Student: An isoleucine flanked by charged residues sits on a surface strand of our target, the dTTP/UTP pyrophosphatase from Thermoactinomycetaceae. A 72-residue minibinder is modelled against that strand.

The target sequence is: MTNKELILASGSPRRQEILADLQLAFQVRTSDVDETLPPGIQPDEAVKYLALKKAQAVASTCSSALVIGADTIVVLDGQILGKPADAADAIRMLSRLQGRVHQVYTGIALIEVEEGHIIREITRARKTDVWMRELSREKMEWYVRTGEPLDKAGAYGIQGYGAILIDRIDGCYFNVVGMSISLLEQMMEELGYSMFDDFSKSRK

The starting binder is: SNSREEMVIRLFPLNVKEAVEIVKRFVEKGTPIKSVEFHVTEKQAEEAKRLAEELQKKYPGIKVEYFVEPEQ

In silico complex, binder last:
Amino acid sequence: MTNKELILASGSPRRQEILADLQLAFQVRTSDVDETLPPGIQPDEAVKYLALKKAQAVASTCSSALVIGADTIVVLDGQILGKPADAADAIRMLSRLQGRVHQVYTGIALIEVEEGHIIREITRARKTDVWMRELSREKMEWYVRTGEPLDKAGAYGIQGYGAILIDRIDGCYFNVVGMSISLLEQMMEELGYSMFDDFSKSRK
Amino acid sequence: SNSREEMVIRLFPLNVKEAVEIVKRFVEKGTPIKSVEFHVTEKQAEEAKRLAEELQKKYPGIKVEYFVEPEQ
């Protein structure tokens, strides 16, 4: 491992599980940030902006770290869909999404901190097209009753119960989950890190 | 896998010339870059202005900016 800590600046259990499944040694550290987007911002810029903002808030508390920020949005007909306000709003969102293609964008930010100072910040974003199957009103209501959609953009997740909703994707599956592994690895490499040589849990 | 995966880079260099070389190496490796920001001290400002202008001329497709940060 490098002398830098790997820190995930996300409370998302899905993102934590992605890194854990890769056998990476990392810490989770979060900070509340205002997620208000500038008016008129395009989806790819929006996720980079928020990913960076989350990473910056955590990086300010670090002395020697590589900090990962991430943000995921759902886009339908060019409009960003946020988290549903309540169960009824979740039904309205699912009614708009069902039987159609939409886009999921995930932004990743990497911030390099040395001796308590940020030295480099990079951001990239990835788009994935997602086809949701046709859903009856009854199936939408059942899904919302699970509670699963209430903390997710677009009122669904591709894992868990939401796995029954998605017919096809064009792009990266992990991008839809919440963080593209291949993009993260590429970004680490661009900064000169080896994901598995620098941050894997040692076995011997 | 689309052209919108362009990198945005913000650098906080101790050495501005070295930071410029980092950007050049990204470009040589084929990294798609949208924009570069150099965040510098007052002592670095004149050098950053000159080097950012030279870098902007060399890579007109990349937005190159510099910002002078107040000392804390």

How do they meet?

Tutor: Every structure and binding effect here is a model's prediction, and none is an experimental finding. The binder's first strand and the loop after it pair with the target strand, with backbone hydrogen bonds from binder V8, R10 and F12 to target T123, E121 and I119.

Student: The first step is R10S, on that binder strand. What happens?

Tutor: The predicted effect is negative. The arginine rests against target L52 and forms a salt bridge with target E121. Serine has neither the reach nor the charge, and the model cannot place the variant reliably.

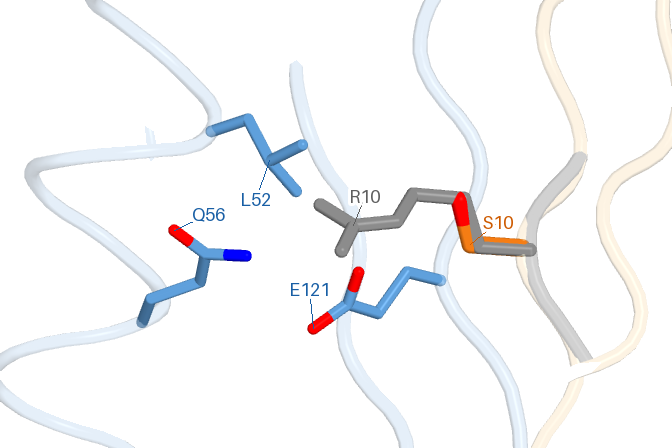
R10S overlaid on the earlier pose, with the old side chain gray, the new one orange, and target L52, Q56 and E121 blue. The close-ups each come from a single predicted structure, whose polar contacts are dashed; some don't hold up in repeat predictions, and the text doesn't count them.

Student: What about the opposite charge, R10E?

Tutor: It is predicted to bind worse than the start. No dependable pose emerges, but a glutamate here would presumably repel target E121.

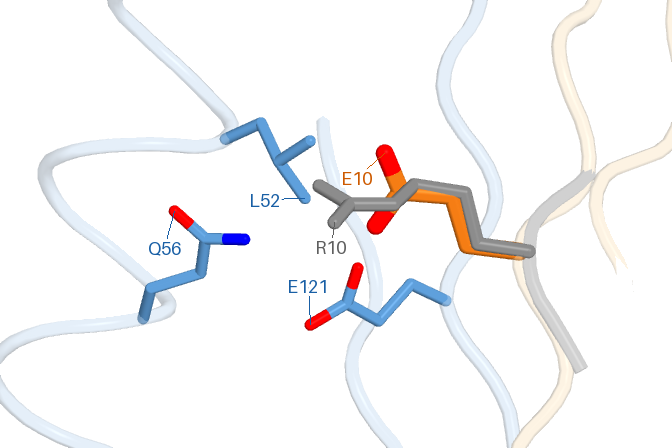
R10E overlaid on the earlier pose, near target L52, Q56 and E121.

Student: And R10T?

Tutor: Also negative, with an uncertain placement. Threonine generally suits strands, so these swaps together suggest that the position needs arginine's length, its charge, or both. R10 stays.

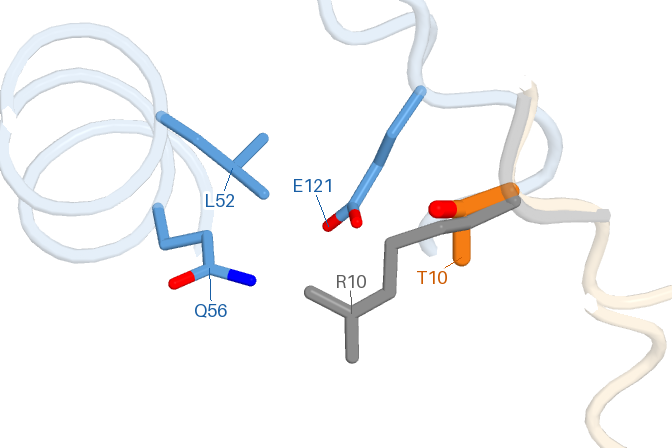
R10T overlaid on the earlier pose, beside target L52, Q56 and E121.

Student: How does F26L, in the binder's first helix, fare?

Tutor: That variant is less likely to bind, by the model. The phenylalanine lies against target E190. The smaller leucine may cover that surface less well, though there is no trustworthy pose to check.

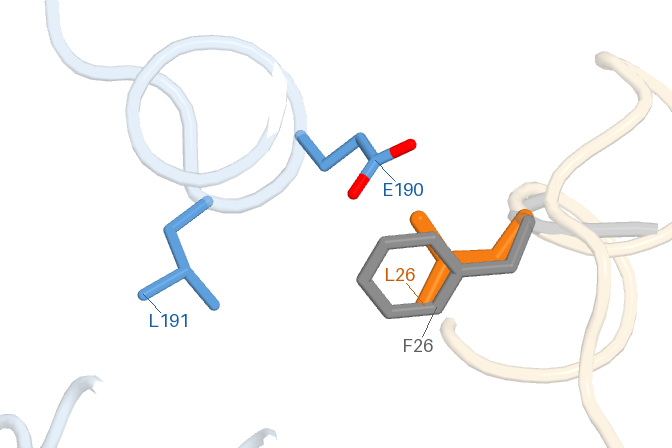
F26L set on the earlier pose, with target E190 and L191.

Student: Next is F12I, in the loop after the first strand.

Tutor: Predicted binding is worse. The ring touches target I118, I119 and E121, and without it the binder finds no clear position. A branched isoleucine probably cannot replace that broad, flat surface.

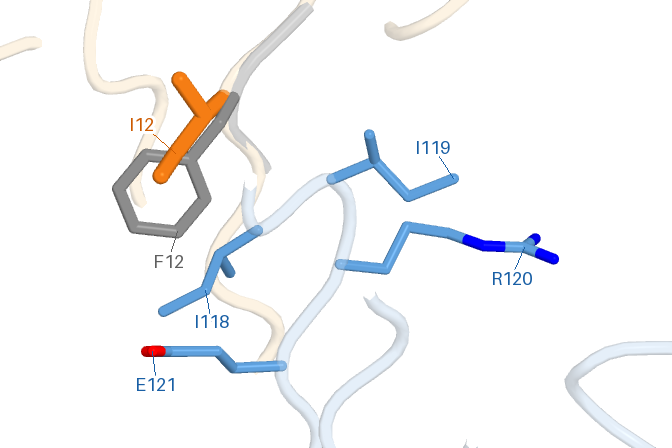
F12I set on the earlier pose, with target I118, I119, R120 and E121.

Student: What does M7R do on the first strand?

Tutor: Its predicted effect is negative, so the start remains the current lead. Methionine fits among target I122, R124 and E190. The variant's placement is unresolved, but arginine would bring a charge to greasy I122 and might repel R124.

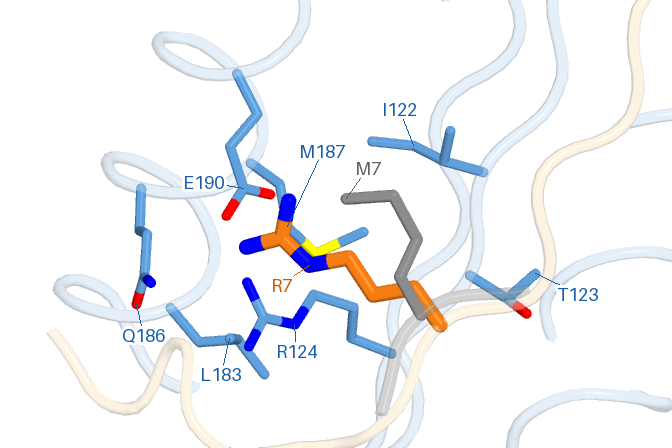
M7R overlaid on the earlier pose, among target residues including I122, R124 and E190.

Student: And R4D, in the binder's opening loop?

Tutor: This design is predicted to bind better and becomes the current lead. Arginine only grazes target D44 and A125, whereas aspartate rests against D44. That puts two negative charges together, so the contacts do not explain the gain.

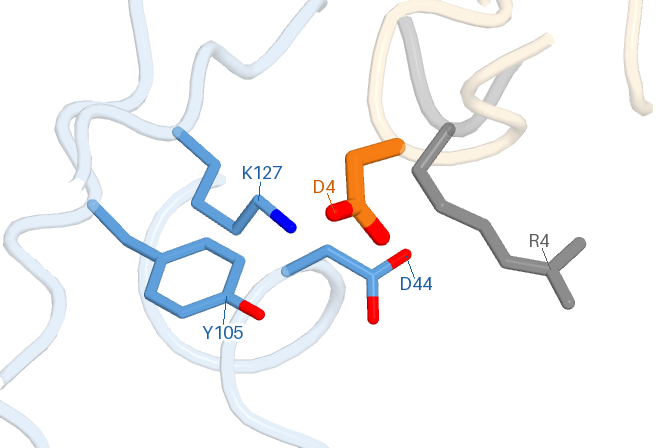
R4D with target D44, Y105 and K127.

Student: Suppose F12I is made on this lead.

Tutor: Then it is far less likely to bind, by the model. Again the variant has no reliable pose. Seeing that in both backgrounds strengthens the inference that the ring's fit against target I118, I119 and E121 matters.

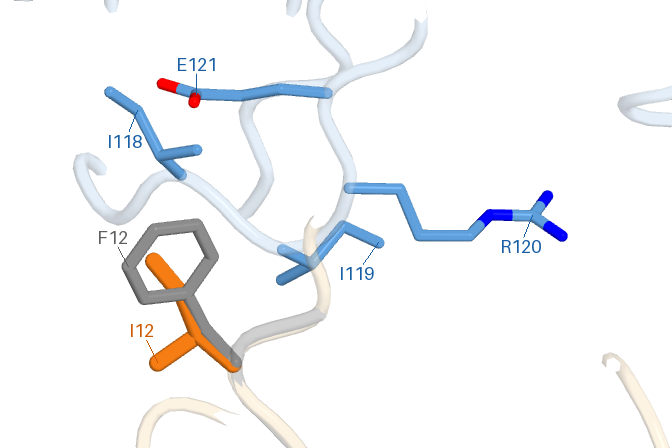
F12I overlaid on the earlier pose, beside target I118, I119, R120 and E121.

Student: What about K34Y, in a later loop?

Tutor: The predicted effect is negative. Lysine forms a salt bridge with target E45, despite sitting near the like charge of target K48, while tyrosine makes no lasting contact. Binder R10 regains its bridge to target E121, which is not steady in the current lead, but that apparently does not compensate.

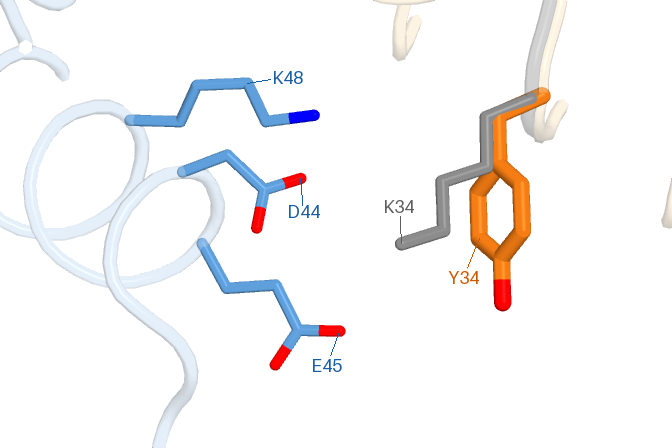
K34Y with target D44, E45 and K48.

Student: The next step is T31F, nearby in the binder's chain.

Tutor: It is predicted to bind far worse. In the current lead, this loop threonine hydrogen-bonds to target E190. Phenylalanine removes the hydroxyl and adds bulk, and either could be why the model no longer settles on a pose.

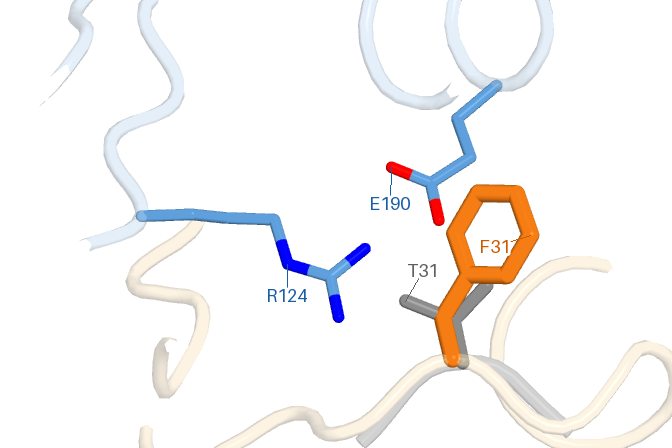
T31F set on the earlier pose, with target R124 and E190.

Student: Back on the first strand, how does V8D do?

Tutor: The predicted effect is strongly positive. Valine offers a backbone hydrogen bond to target T123. Aspartate keeps it and adds a salt bridge to target K48, which seems to outweigh having target E45 close by. Binder R10 also recovers its contact with target L52 and its bridge to E121. Meanwhile, binder D4 stops resting on target D44, and binder K34 is no longer close to target K48. The current lead now carries R4D and V8D.

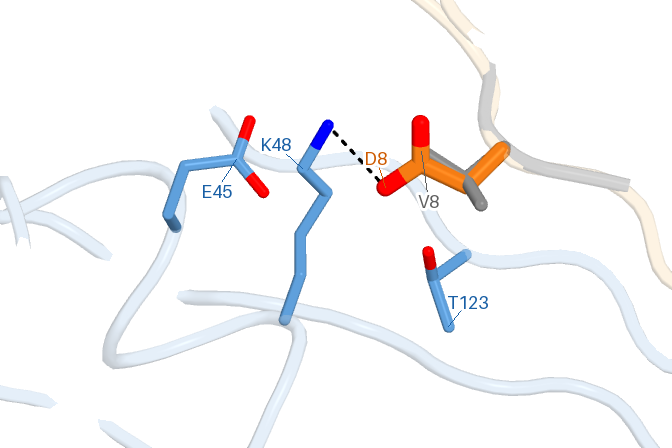
V8D with target E45, K48 and T123.

Student: What comes of the loop swap I33L?

Tutor: Predicted binding is about the same, so I33 stays. Neither side chain holds a contact with the target. Elsewhere, binder E6 loses its hydrogen bond to target K48, binder M7 leaves target E190, and binder K34 nears K48 again, with little net effect.

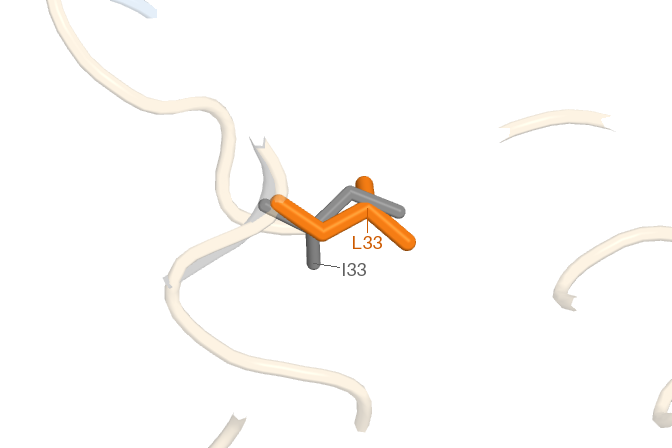
I33L, with no target residue close enough to draw.

Student: And I9Y, on the first strand?

Tutor: By the model, it is much less likely to bind. Binder I9 sits against target I122, the isoleucine you began with. Tyrosine may be too large or too polar for that hydrophobic pairing, though the variant's pose is too uncertain to tell.

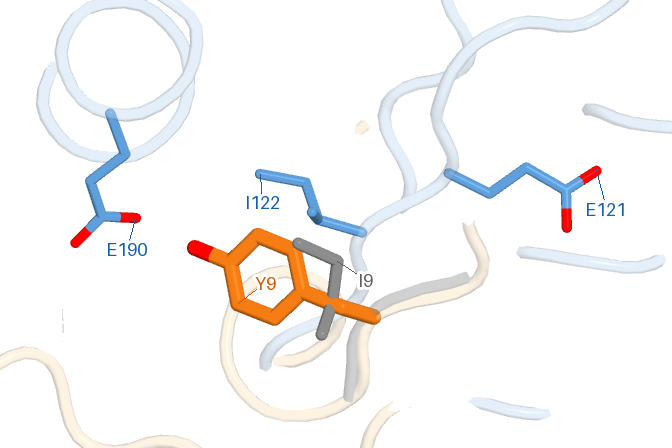
I9Y overlaid on the earlier pose, near target E121, I122 and E190.

Student: What does E5F do in the opening loop?

Tutor: The predicted effect is roughly neutral, and the swap is not kept. Glutamate forms a salt bridge with target R126. Phenylalanine instead touches target D44, Y105, A125, R126 and K127, keeps the backbone hydrogen bond to R124 and adds one to A125. Binder S3 also pairs with the backbone of target K127, and binder D4 takes over the bridge to R126. More contacts need not mean better predicted binding.

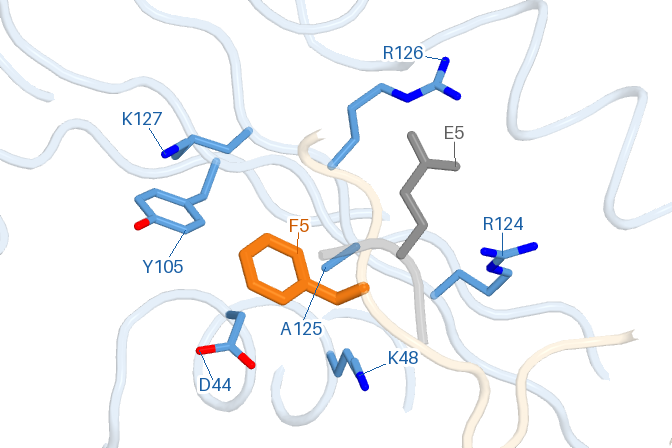
E5F among target residues including D44, Y105, A125, R126 and K127.

Student: How about I22E, in the first helix?

Tutor: That design is more likely to bind, by the model. Isoleucine only brushes target R120, while glutamate forms a salt bridge with it, which plausibly explains the gain. I22E joins R4D and V8D in the current lead.

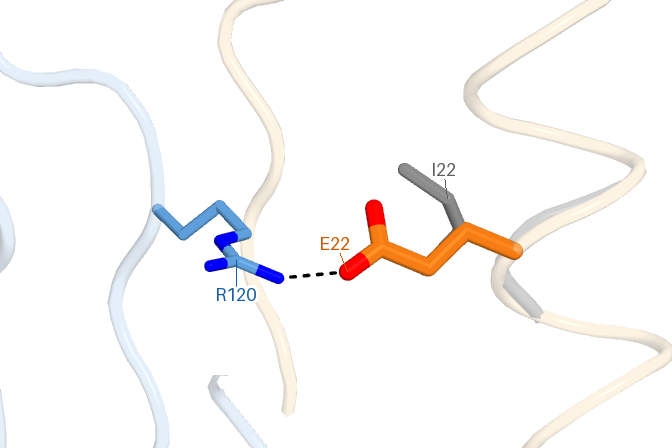
I22E with target R120.

Student: And L14K, in the loop before that helix?

Tutor: The prediction hardly moves, and L14 stays. Neither residue engages the target consistently, so the new charge seems to have no partner there.

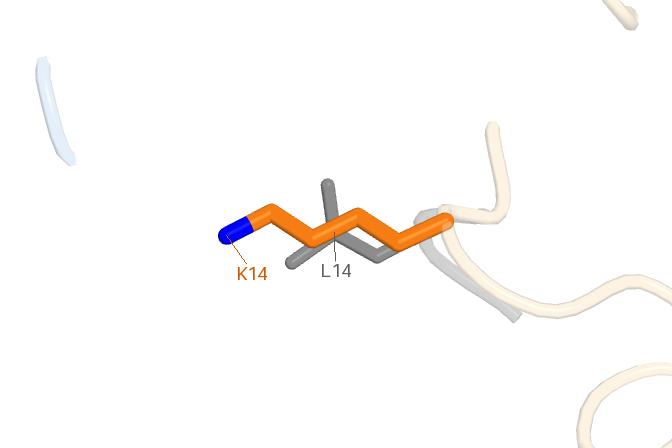
L14K, with no target residue near enough to show.

Student: What if position 4 changes again, with D4G?

Tutor: It is about as likely to bind, by the model, so D4 stays. Glycine removes the like charge near target D44, and both it and binder E5 make backbone hydrogen bonds with target A125. Since glycine does as well as aspartate, the earlier gain may owe more to removing arginine than to adding an acid.

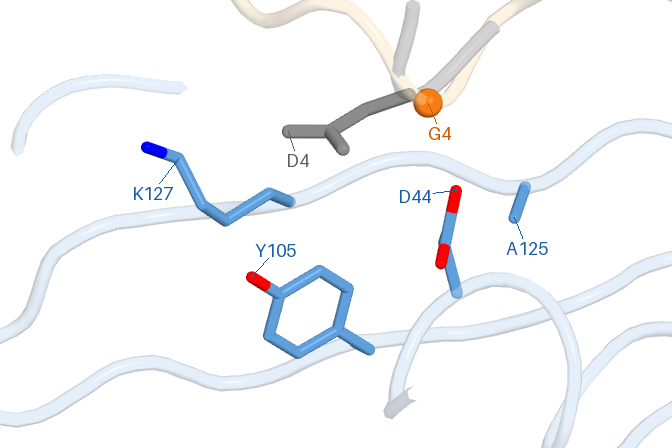
D4G with target D44, Y105, A125 and K127.

Student: Which design comes out best overall?

Tutor: The one with R4D, V8D and I22E. It is predicted to bind far better than the start, and its interface is modelled with confidence.

Its sequence is: SNSDEEMDIRLFPLNVKEAVEEVKRFVEKGTPIKSVEFHVTEKQAEEAKRLAEELQKKYPGIKVEYFVEPEQ

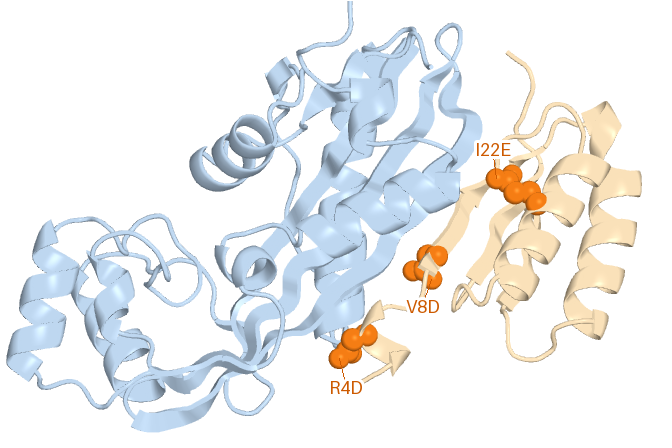
The whole final complex, with the target pale blue, the binder pale orange, and side chains that differ from the start as orange spheres.

Student: So what does this target want from a binder?

Tutor: The predictions favor a strand that pairs with the target's backbone from I119 to T123, supported by hydrophobic side chains. Binder M7 and I9 lie against target I122, the ring of binder F12 covers target I118 and I119, and that of binder F26 meets target E190.

Around these, they favor complementary charges. Acids at binder positions 8 and 22 meet target K48 and R120, with position 8 giving the largest predicted gain, while binder R10 and K34 meet target E121 and E45. Binder position 31 does better with small, polar threonine than with phenylalanine.

They argue against arginine at binder positions 4 and 7, short or acidic residues at 10, smaller aliphatic replacements for the rings at 12 and 26, and bulky aromatics at 9, 31 and 34.